# Antibody variants against the THUMP domain of a probable tRNA sulfurtransferase

The binder covers a helix, a neighbouring strand and the adjoining loops on the THUMP domain of a probable tRNA sulfurtransferase from Sulfurisphaera tokodaii. The strand carries two arginines, the helix mixes charged and nonpolar side chains, and one loop alternates hydrophobic and acidic residues.

Target sequence: KGDFSKLSKVFGIASFSPADVISFSKLQDIVDFVKNKYAEKVKGKKFAIRVRRVGKHNFTSLDAAKVIGSSLYPYSSGVDLENPEIEIHVDIRQDYAYVYDKV

The binder is an antibody Fv with a heavy chain (HC) and a light chain (LC), each numbered sequentially.

Starting design: VH: EVQLVESGGGLVQPGGSLRLSCAASGFKFKFYQMNWVRQAPGKGLEWVGEIEAESSGGTTHYAESVKGRFTISRDDSKNSLYLQMNSLKTEDTAVYYCARVATGFSLFLSPNTRKNPWGQGTTVTVSS VL: DIVMTQTPLSLSVTPGQPASISCKSSQSLNLTDSKIELNWVLQKPGQSPQRLIYEASNRDSGVPDRFSGSGSGTDFTLKISRVEAEDVGVYYCMQTRLPPTFGQGTKLEIK

Here is the predicted structure of the unmutated complex.
């Protein structure tokens, strides 16, 4: 049984977007979706990709971050892991992923 | 500048335990996956294990040769990486390095003005 | 696990002459759309390892242009156009997919 009285304290944290849920069979499916969603949003901005992965895949979280970041880099002002202007999150499960961002 | 400093090595008998530390500075440690790599005397490099960044779930992975005996942990508030080694065997004798592996973000941040550093290493000798 | 095989395991080179080191992987190191997870690492005598080349062909900052990497898929090459005394050490190819693995190393010496 959860304690709902603490929900108001979460509002002090930076805003996150609603998550998109996508199905995938290969890493490129995720890459294509993230590129389509974020190419315009990263224009003129420093960005970071944060990947969390649970499941059995032929790629790691780092592999995914590398490939996704590479797809967005040409549209951006660059990557800044420590102080991004937009932080893109990709939470990868066995055959679906959550994609959202924080500004 | 990015620096990694390993410590905690020493002489230990087979079956013993030892805890290695790696102090990181010059970067925001919490955003990076970290690794342990070892090198037995006169031998090549062997990956020991990794721990993901907190934002990626903080999960660990291990080489088969150490699975069940070694535990990797991190303390992001202290910019520190740890390797707890239990049930040590003579074949665990090596210099142990911590390493920040280049991420896709670091590699795609042009210009790349920071190297992916390895520490200087700490020596573990397992001998009767 | 991906097996990395280096040849030769030892090189003895006259200063100023070229050197070439081959690395083969048991599986493709291309992720998608030509992202290549192959690094070259040099360990100089008495020193910790340092990365020279990332993603098969990109030199790290400060690495002389006499070093070049090439290859994709399962076949990779590191070339040194003119070997200098400071280049002595052991060269490893390293794949960065999980779990990361290294070649056996190639010891470069000056004769």
């Amino acid at each position: 049984k959860g304690d709902f009285s603490k929900l108001s304290k979460v509002f002090g944290i930076a805003s996150f977007s609603p998550a998109d849920v996508i199905s995938f069979s290969k890493l490129q499916d995720i890459v294509d979706f993230v590129k389509n969603k974020y190419a315009e949003k990263v224009k003129g901005k420093k960005f970071a990709i944060r990947v969390r992965r649970v499941g059995k895949h032929n790629f790691t979280s780092l592999d995914a971050a590398k490939v996704i970041g590479s797809s967005l880099y040409p549209y951006s002002s660059g990557v800044d892991l420590e102080n991004p202007e937009i932080e893109i999150h990709v939470d990868i499960r066995q055959d679906y992923a959550y994609v959202y961002d924080k500004v | 500048e990015v620096q990694l400093v390993e410590s905690g090595g020493g002489l230990v008998q087979p079956g013993g335990s030892l805890r290695l530390s790696c102090a990181a500075s010059g970067f925001k440690f919490k955003f990076y996956q970290m690794n342990w790599v070892r090198q037995a005397p006169g031998k090549g490099l062997e990956w020991v294990g990794e721990i993901e960044a907190e934002s990626s779930g903080g999960t660990t992975h291990y080489a088969e040769s150490v699975k069940g005996r070694f535990t990797i942990s991190r303390d992001d508030s202290k910019n520190s990486l740890y390797l707890q080694m239990n049930s040590l065997k003579t074949e665990d004798t090596a210099v142990y390095y911590c390493a920040r592996v280049a991420t896709g973000f670091s590699l795609f941040l042009s210009p790349n003005t920071r190297k992916n550093p390895w520490g200087q290493g700490t020596t573990v000798t397992v001998s009767s | 696990d991906i097996v990395m095989t280096q040849t030769p395991l030892s090189l003895s080179v006259t200063p100023g002459q070229p050197a070439s080191i081959s690395c083969k992987s048991s599986q493709s190191l291309n992720l998608t759309d030509s992202k290549i997870e192959l690094n070259w690492v040099l360990q100089k005598p008495g020193q910790s390892p340092q990365r020279l080349i990332y993603e098969a062909s990109n030199r790290d900052s400060g690495v002389p242009d006499r070093f070049s990497g090439s290859g994709s898929g399962t076949d990779f090459t590191l070339k040194i156009s003119r070997v200098e005394a400071e280049d002595v050490g052991v060269y490893y190819c390293m794949q960065t997919r999980l779990p990361p693995t290294f070649g056996q190393g190639t010891k470069l010496e000056i004769k």

All structures and effects on binding described here come from computation, not from experiment. Each variant is built on and compared with the reference, meaning the best design up to that point.

## HC Lys28 to Phe, Ser56 to Gly and Leu109 to Phe

Changing HC Lys28 to Phe, HC Ser56 to Gly and HC Leu109 to Phe gives a far poorer predicted binder. In the starting design, HC Lys28 hydrogen bonds to target Glu82 and Asn83, HC Ser56 bonds to the backbone of target Val51, and HC Leu109 rests against target Val79 and Asp80. The variant cannot be placed reliably on the target, and no single change can be blamed. The starting design remains the reference.

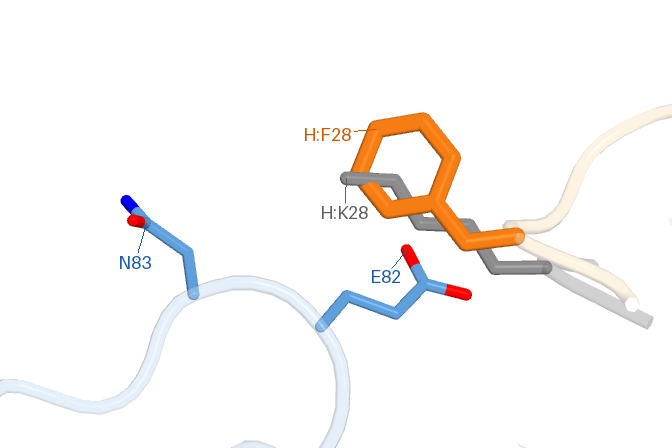
HC Lys28 to Phe beside target Glu82 and Asn83, with the old side chain gray, the new one orange and target residues blue. Throughout, dashed lines are the polar contacts of just the one model drawn; the text goes by what most predictions agree on, which may be fewer bonds.

## HC Ser55 to Trp, LC Lys35 to Trp and LC Arg97 to Met

With HC Ser55 to Trp, LC Lys35 to Trp and LC Arg97 to Met, the modelled interaction stays about the same. HC Trp55 lies against target Arg50 and makes a backbone hydrogen bond to target Arg52, while LC Trp35 meets target Lys66 instead of Val67. The bonds from LC Arg97 to target Asn58 and from HC Glu54 to target Arg52 disappear, as does the contact of HC Phe108 with target Tyr73. Gains and losses may cancel, and nothing is kept.

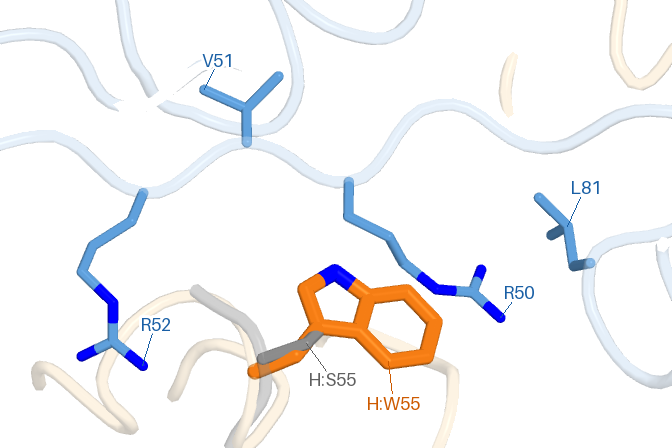
HC Ser55 to Trp, with target Arg50, Val51, Arg52 and Leu81.

## LC Thr32 to Gln

LC Thr32 to Gln makes neither a better nor a poorer predicted binder. Threonine only grazes target Leu27, Gln28 and Val67, whereas the longer glutamine settles against that valine. The added contact seems to be worth little, and threonine stays.

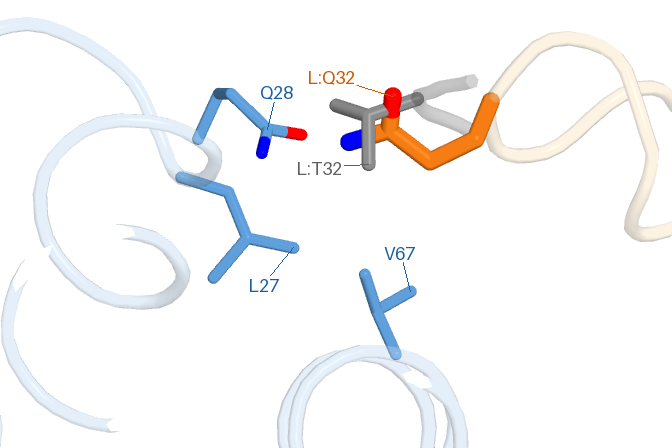
LC Thr32 to Gln, near target Leu27, Gln28 and Val67.

## HC Lys28 to His

The modelled interaction gets much weaker when HC Lys28 alone changes to His. Lysine lies along target Glu82, makes a backbone hydrogen bond to it and also bonds to target Asn83. The variant has no dependable bound structure. Histidine is shorter and mostly uncharged, so it probably suits this acidic loop less well. The reference keeps lysine.

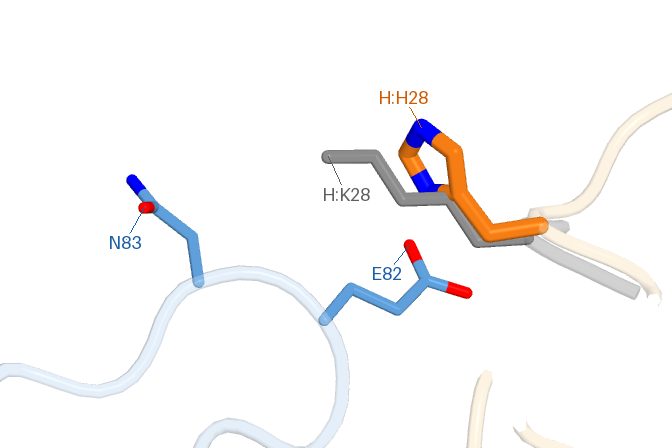
HC Lys28 to His, with target Glu82 and Asn83.

## LC Lys35 to Leu

LC Lys35 to Leu produces a far better predicted binder. Lysine touches target Val67, while leucine lies against both Lys66 and Val67 on the target helix. Elsewhere, HC Thr113 gains contact with target Leu81. A likely explanation is that leucine matches the valine and the hydrocarbon stem of target Lys66 while removing a positive charge from beside that residue. This variant becomes the reference.

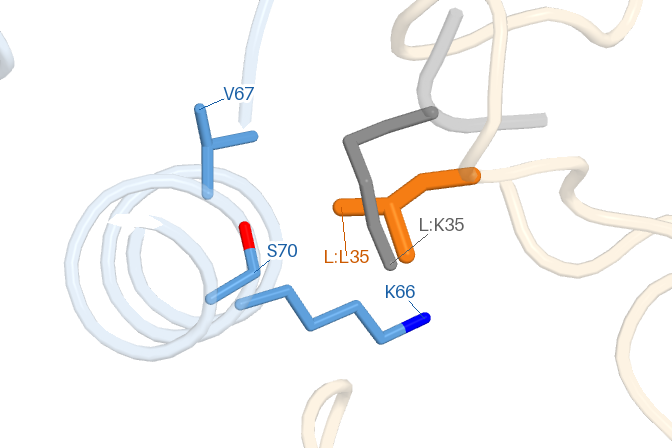
LC Lys35 to Leu, alongside target Lys66, Val67 and Ser70.

## HC Ser55 to Asn, HC Phe108 to Tyr and LC Arg97 to Lys

Combining HC Ser55 to Asn, HC Phe108 to Tyr and LC Arg97 to Lys leaves the modelled interaction essentially unchanged. HC Asn55 adds a backbone hydrogen bond to target Arg52, and HC Tyr108 leans on target Tyr73 as phenylalanine does. LC Lys97 loses the arginine's bond to the backbone of target Asn58. One bond may offset the other, and the changes are set aside.

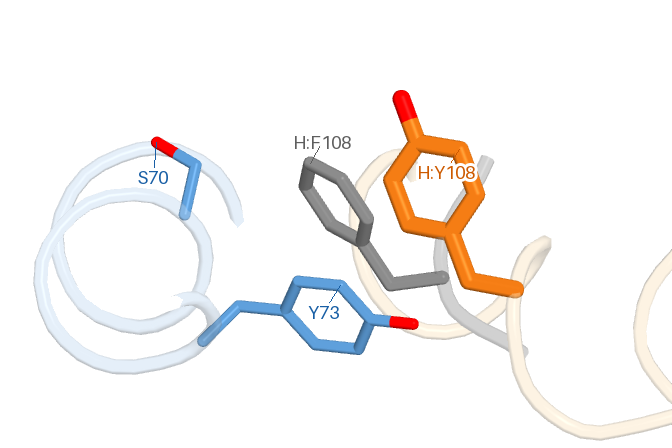
HC Phe108 to Tyr, with target Ser70 and Tyr73.

## HC Phe105 to His

The variant carrying HC Phe105 to His is about as good a predicted binder as the reference. Phenylalanine spans target Gly69 and Val79, whereas histidine sits against target Ser70, and HC Leu109 also loses touch with target Val79. The site appears to accept a smaller, more polar ring without benefiting from it. Phenylalanine is retained.

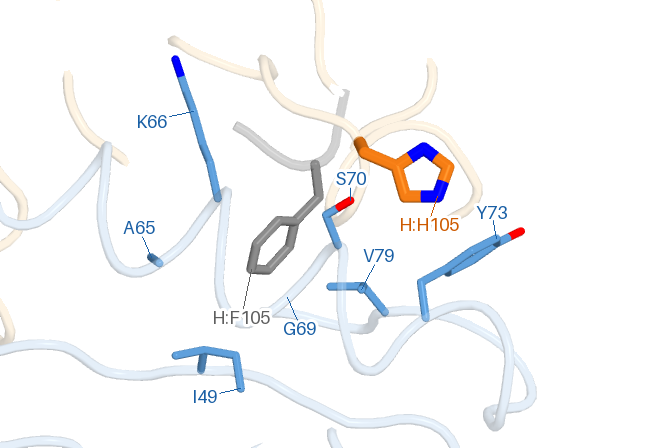
HC Phe105 to His, among target residues including Gly69, Ser70, Tyr73 and Val79.

## LC Leu98 to Tyr

Changing LC Leu98 to Tyr has little effect on the modelled interaction. Leucine rests on target Thr60, which the larger tyrosine only brushes. Close packing here therefore seems to contribute little, and the reference stands.

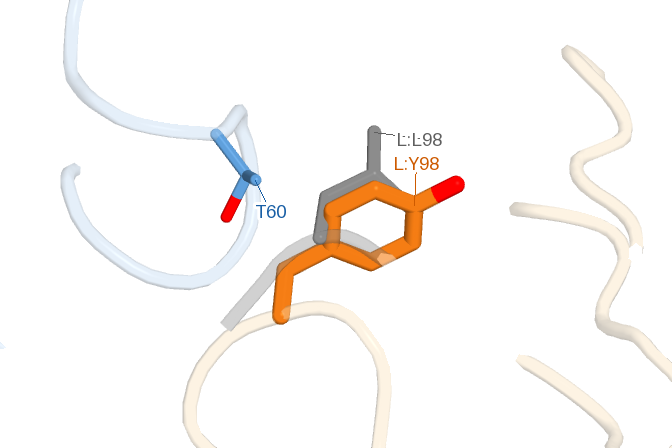
LC Leu98 to Tyr, next to target Thr60.

## HC Ser56 to Trp, HC Phe108 to Ile and LC Thr32 to Tyr

Together, HC Ser56 to Trp, HC Phe108 to Ile and LC Thr32 to Tyr make the modelled interaction much weaker. In the reference, HC Ser56 bonds to the backbone of target Val51, HC Phe108 meets target Tyr73, and LC Thr32 touches target Val67. No trustworthy arrangement emerges for the variant. Either the tryptophan or the tyrosine might crowd its site, but the cause is unresolved. All three changes are dropped.

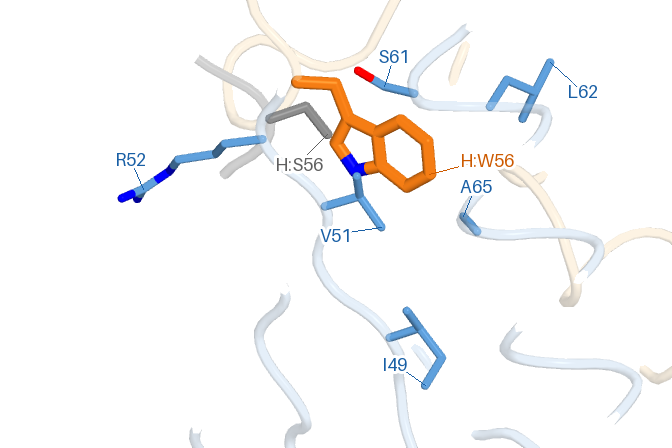
HC Ser56 to Trp, with target Ile49, Val51, Arg52, Ser61, Leu62 and Ala65.

## HC Tyr32 to Lys

HC Tyr32 to Lys yields a much poorer predicted binder. Tyrosine lies against target Leu81 and Glu82 and hydrogen bonds to the glutamate. The variant's position on the target is uncertain. Although a positive charge might seem suited to an acidic loop, it apparently cannot replace a ring that offers both a broad nonpolar face and a polar tip. Tyrosine stays.

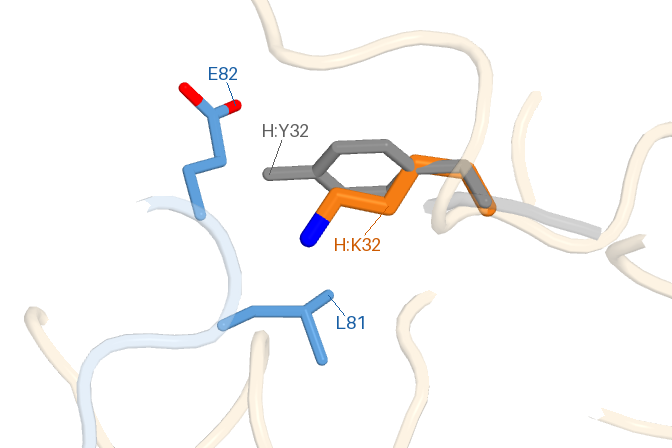
HC Tyr32 to Lys, overlaid on the reference pose, with target Leu81 and Glu82.

## HC Phe108 to Gly

With HC Phe108 changed to Gly, the modelled interaction holds roughly steady. The ring's contact with target Tyr73 goes, and glycine makes no lasting contact of its own. HC Leu109 also parts from target Val79, and HC Thr113 from target Leu81. The contacts do not explain why these losses cost so little, but the ring appears dispensable. The reference is unchanged.

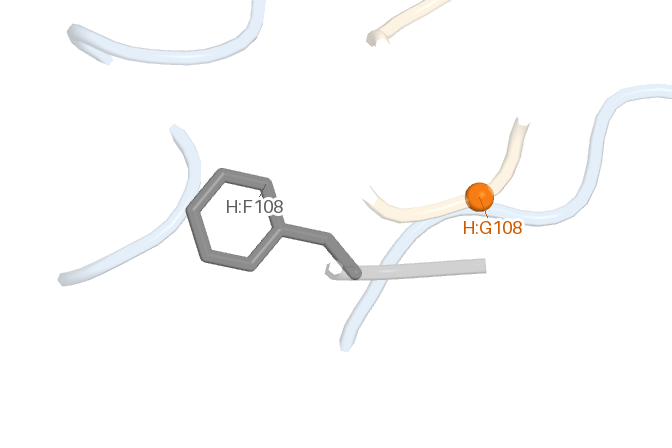
HC Phe108 to Gly, with the reference binder overlaid on the variant's pose and no target residue near enough to draw.

## HC Leu109 to Trp

HC Leu109 to Trp gives a predicted binder on a par with the reference. Leucine touches target Val79, while tryptophan finds no consistent partner, and LC Leu31 loses contact with target Lys66. The extra bulk seems to add no useful surface, so leucine remains.

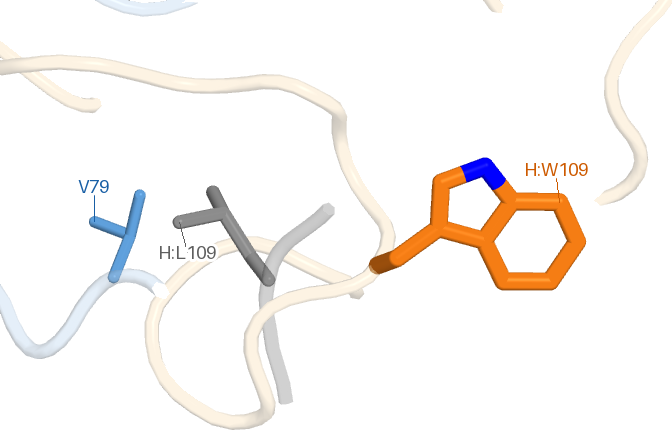
HC Leu109 to Trp, near target Val79.

## HC Tyr32 to Leu, Leu109 to Ile and Thr113 to Leu

The combination of HC Tyr32 to Leu, HC Leu109 to Ile and HC Thr113 to Leu is a far poorer predicted binder. All three original residues meet the same target loop: tyrosine at Leu81 and Glu82, leucine at Val79 and threonine at Leu81. The new contacts cannot be assigned reliably. Loss of the tyrosine is a plausible cause, given the result with HC Lys32, but this variant does not isolate it. Nothing is carried forward.

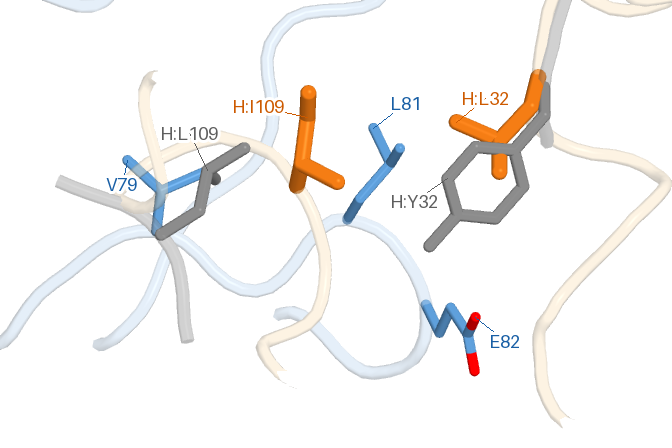
HC Leu109 to Ile and HC Tyr32 to Leu, overlaid on the reference pose, with target Val79, Leu81 and Glu82.

## HC Leu107 to Gly, HC Phe108 to Gly and LC Leu35 to Ile

With HC Leu107 to Gly, HC Phe108 to Gly and LC Leu35 to Ile, the modelled interaction gets stronger. HC Leu107 has no stable target contact, and its replacement just skims target Tyr73. HC Gly108 trades the ring's contact with that tyrosine for a hydrogen bond between its own backbone and that of target Val79. HC Phe105 loses touch with the same valine, while LC Ile35 keeps the leucine's contacts with target Lys66 and Val67.

Adjacent glycines may let the binder loop bend into a shape that permits the backbone bond, which HC Gly108 alone does not form. The credit still belongs to the set, and all three changes enter the reference.

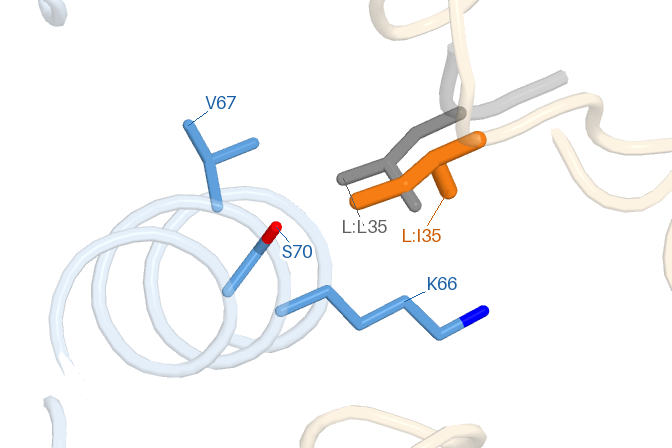
LC Leu35 to Ile, with target Lys66, Val67 and Ser70.

## HC Phe31 to Ala, Ser56 to Phe and Thr113 to Gln

Changing HC Phe31 to Ala, HC Ser56 to Phe and HC Thr113 to Gln makes a better predicted binder. HC Ala31 gives up target Arg50 but still touches target Leu81 and Glu82. HC Phe56 exchanges the serine's bond to the target backbone for packing against target Arg50, Val51, Ser61 and Ala65, bridging strand and helix. HC Thr113 has no regular partner in the reference, whereas glutamine bonds to target Asp80 and the backbone of target Leu81 and lies against target Glu82.

Other contacts shift as well. HC Lys28 swaps its bond to target Asn83 for one to the backbone of target Glu82, and HC Glu54 gains a backbone bond to target Arg52. HC Phe105 reaches target Lys66, while HC Thr103 leaves target Leu62. The ring's packing and the glutamine's reach are both plausible contributors, though neither is tested alone. This variant becomes the reference.

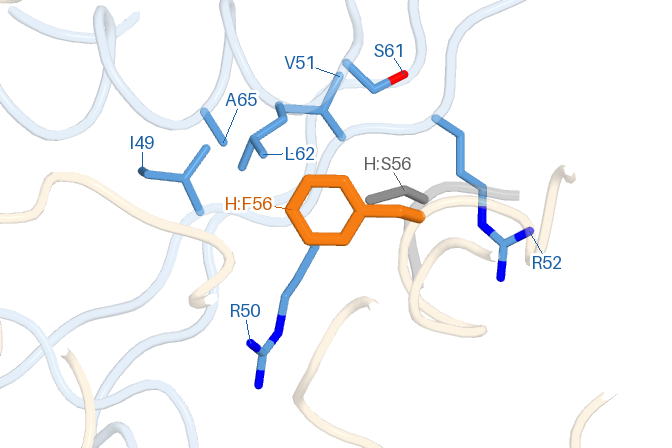
HC Ser56 to Phe, among target residues including Arg50, Val51, Ser61 and Ala65.

## HC Ser55 to Asp

HC Ser55 to Asp leaves the modelled interaction about as strong as before. Both residues rest against target Arg50, and aspartate adds a salt bridge to it. However, the new charge also sits near target Glu87, and that repulsion may cancel the attraction. Serine is kept.

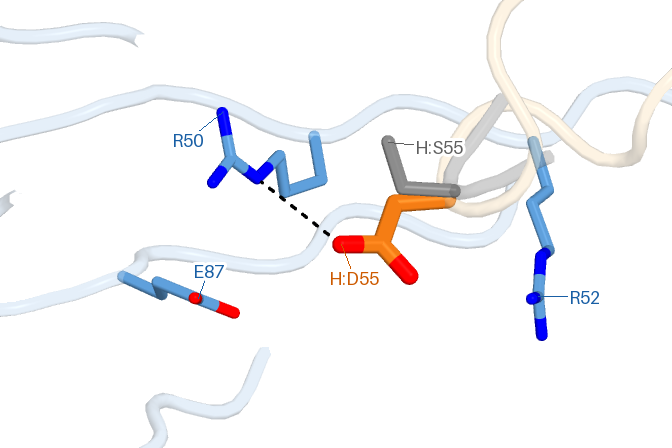
HC Ser55 to Asp, with target Arg50, Arg52 and Glu87.

## LC Ile35 to Leu

Returning LC Ile35 to Leu gives a comparable predicted binder. Isoleucine in this reference touches target Lys66, and leucine reaches target Val67 as well. The two seem interchangeable, which suggests that the earlier gain involving isoleucine owes more to the glycine pair. Isoleucine stays.

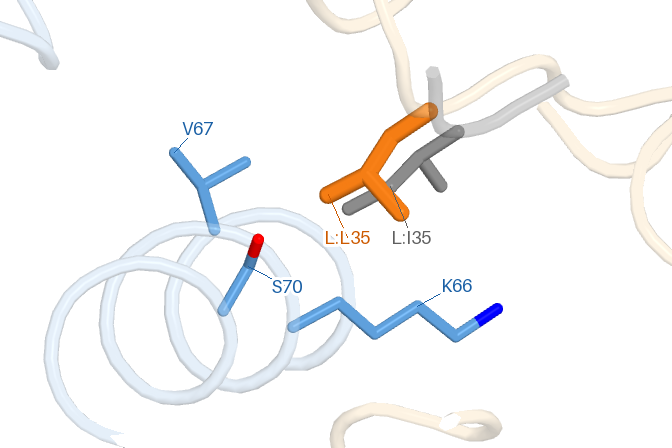
LC Ile35 to Leu, beside target Lys66, Val67 and Ser70.

## The resulting design

The best design overall differs from the start by HC Phe31 to Ala, HC Ser56 to Phe, HC Leu107 to Gly, HC Phe108 to Gly, HC Thr113 to Gln and LC Lys35 to Ile. It is a far better predicted binder than the starting design, and its interface is modelled with confidence.

Final design: VH: EVQLVESGGGLVQPGGSLRLSCAASGFKFKAYQMNWVRQAPGKGLEWVGEIEAESFGGTTHYAESVKGRFTISRDDSKNSLYLQMNSLKTEDTAVYYCARVATGFSGGLSPNQRKNPWGQGTTVTVSS VL: DIVMTQTPLSLSVTPGQPASISCKSSQSLNLTDSIIELNWVLQKPGQSPQRLIYEASNRDSGVPDRFSGSGSGTDFTLKISRVEAEDVGVYYCMQTRLPPTFGQGTKLEIK

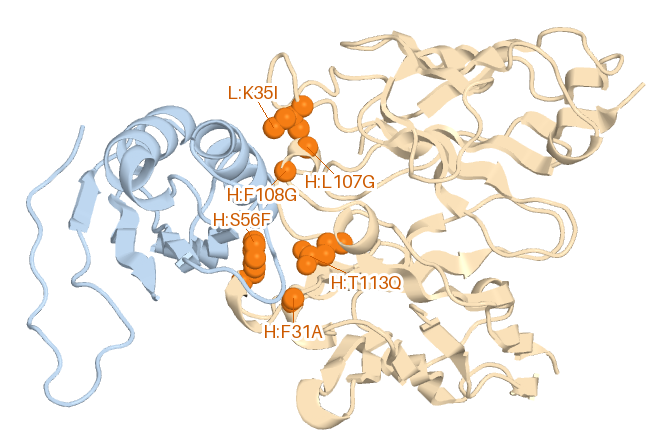
The whole final complex, with the target pale blue, the binder pale orange and side chains that differ from the start as orange spheres.

## What this target wants from a binder

At the target loop from Val79 to Asn83, the predictions favor packing combined with hydrogen bonds. HC Lys28 and HC Tyr32 have the clearest support, since every variant replacing either is a far poorer predicted binder. Flexible glycines at HC 107 and 108 and a long polar glutamine at HC 113 also suit this loop, although their evidence comes from combined changes.

On the target helix, the predictions favor a branched aliphatic side chain at LC 35, near target Lys66 and Val67, while LC Glu37 supplies a salt bridge to that lysine. Between strand and helix, phenylalanine fits at HC 56 when accompanied by HC Ala31 and Gln113. Glycine and tryptophan at HC 56 appear only in combinations with much weaker modelled interactions, so they warrant caution.

The predictions argue against lysine at LC 35 or HC 32 and histidine at HC 28. They show little reward for the substitutions tried at HC 55 and 105 or LC 32, 97 and 98, or for more bulk at HC 109. A charge placed against target Arg50 must also contend with target Glu87 nearby.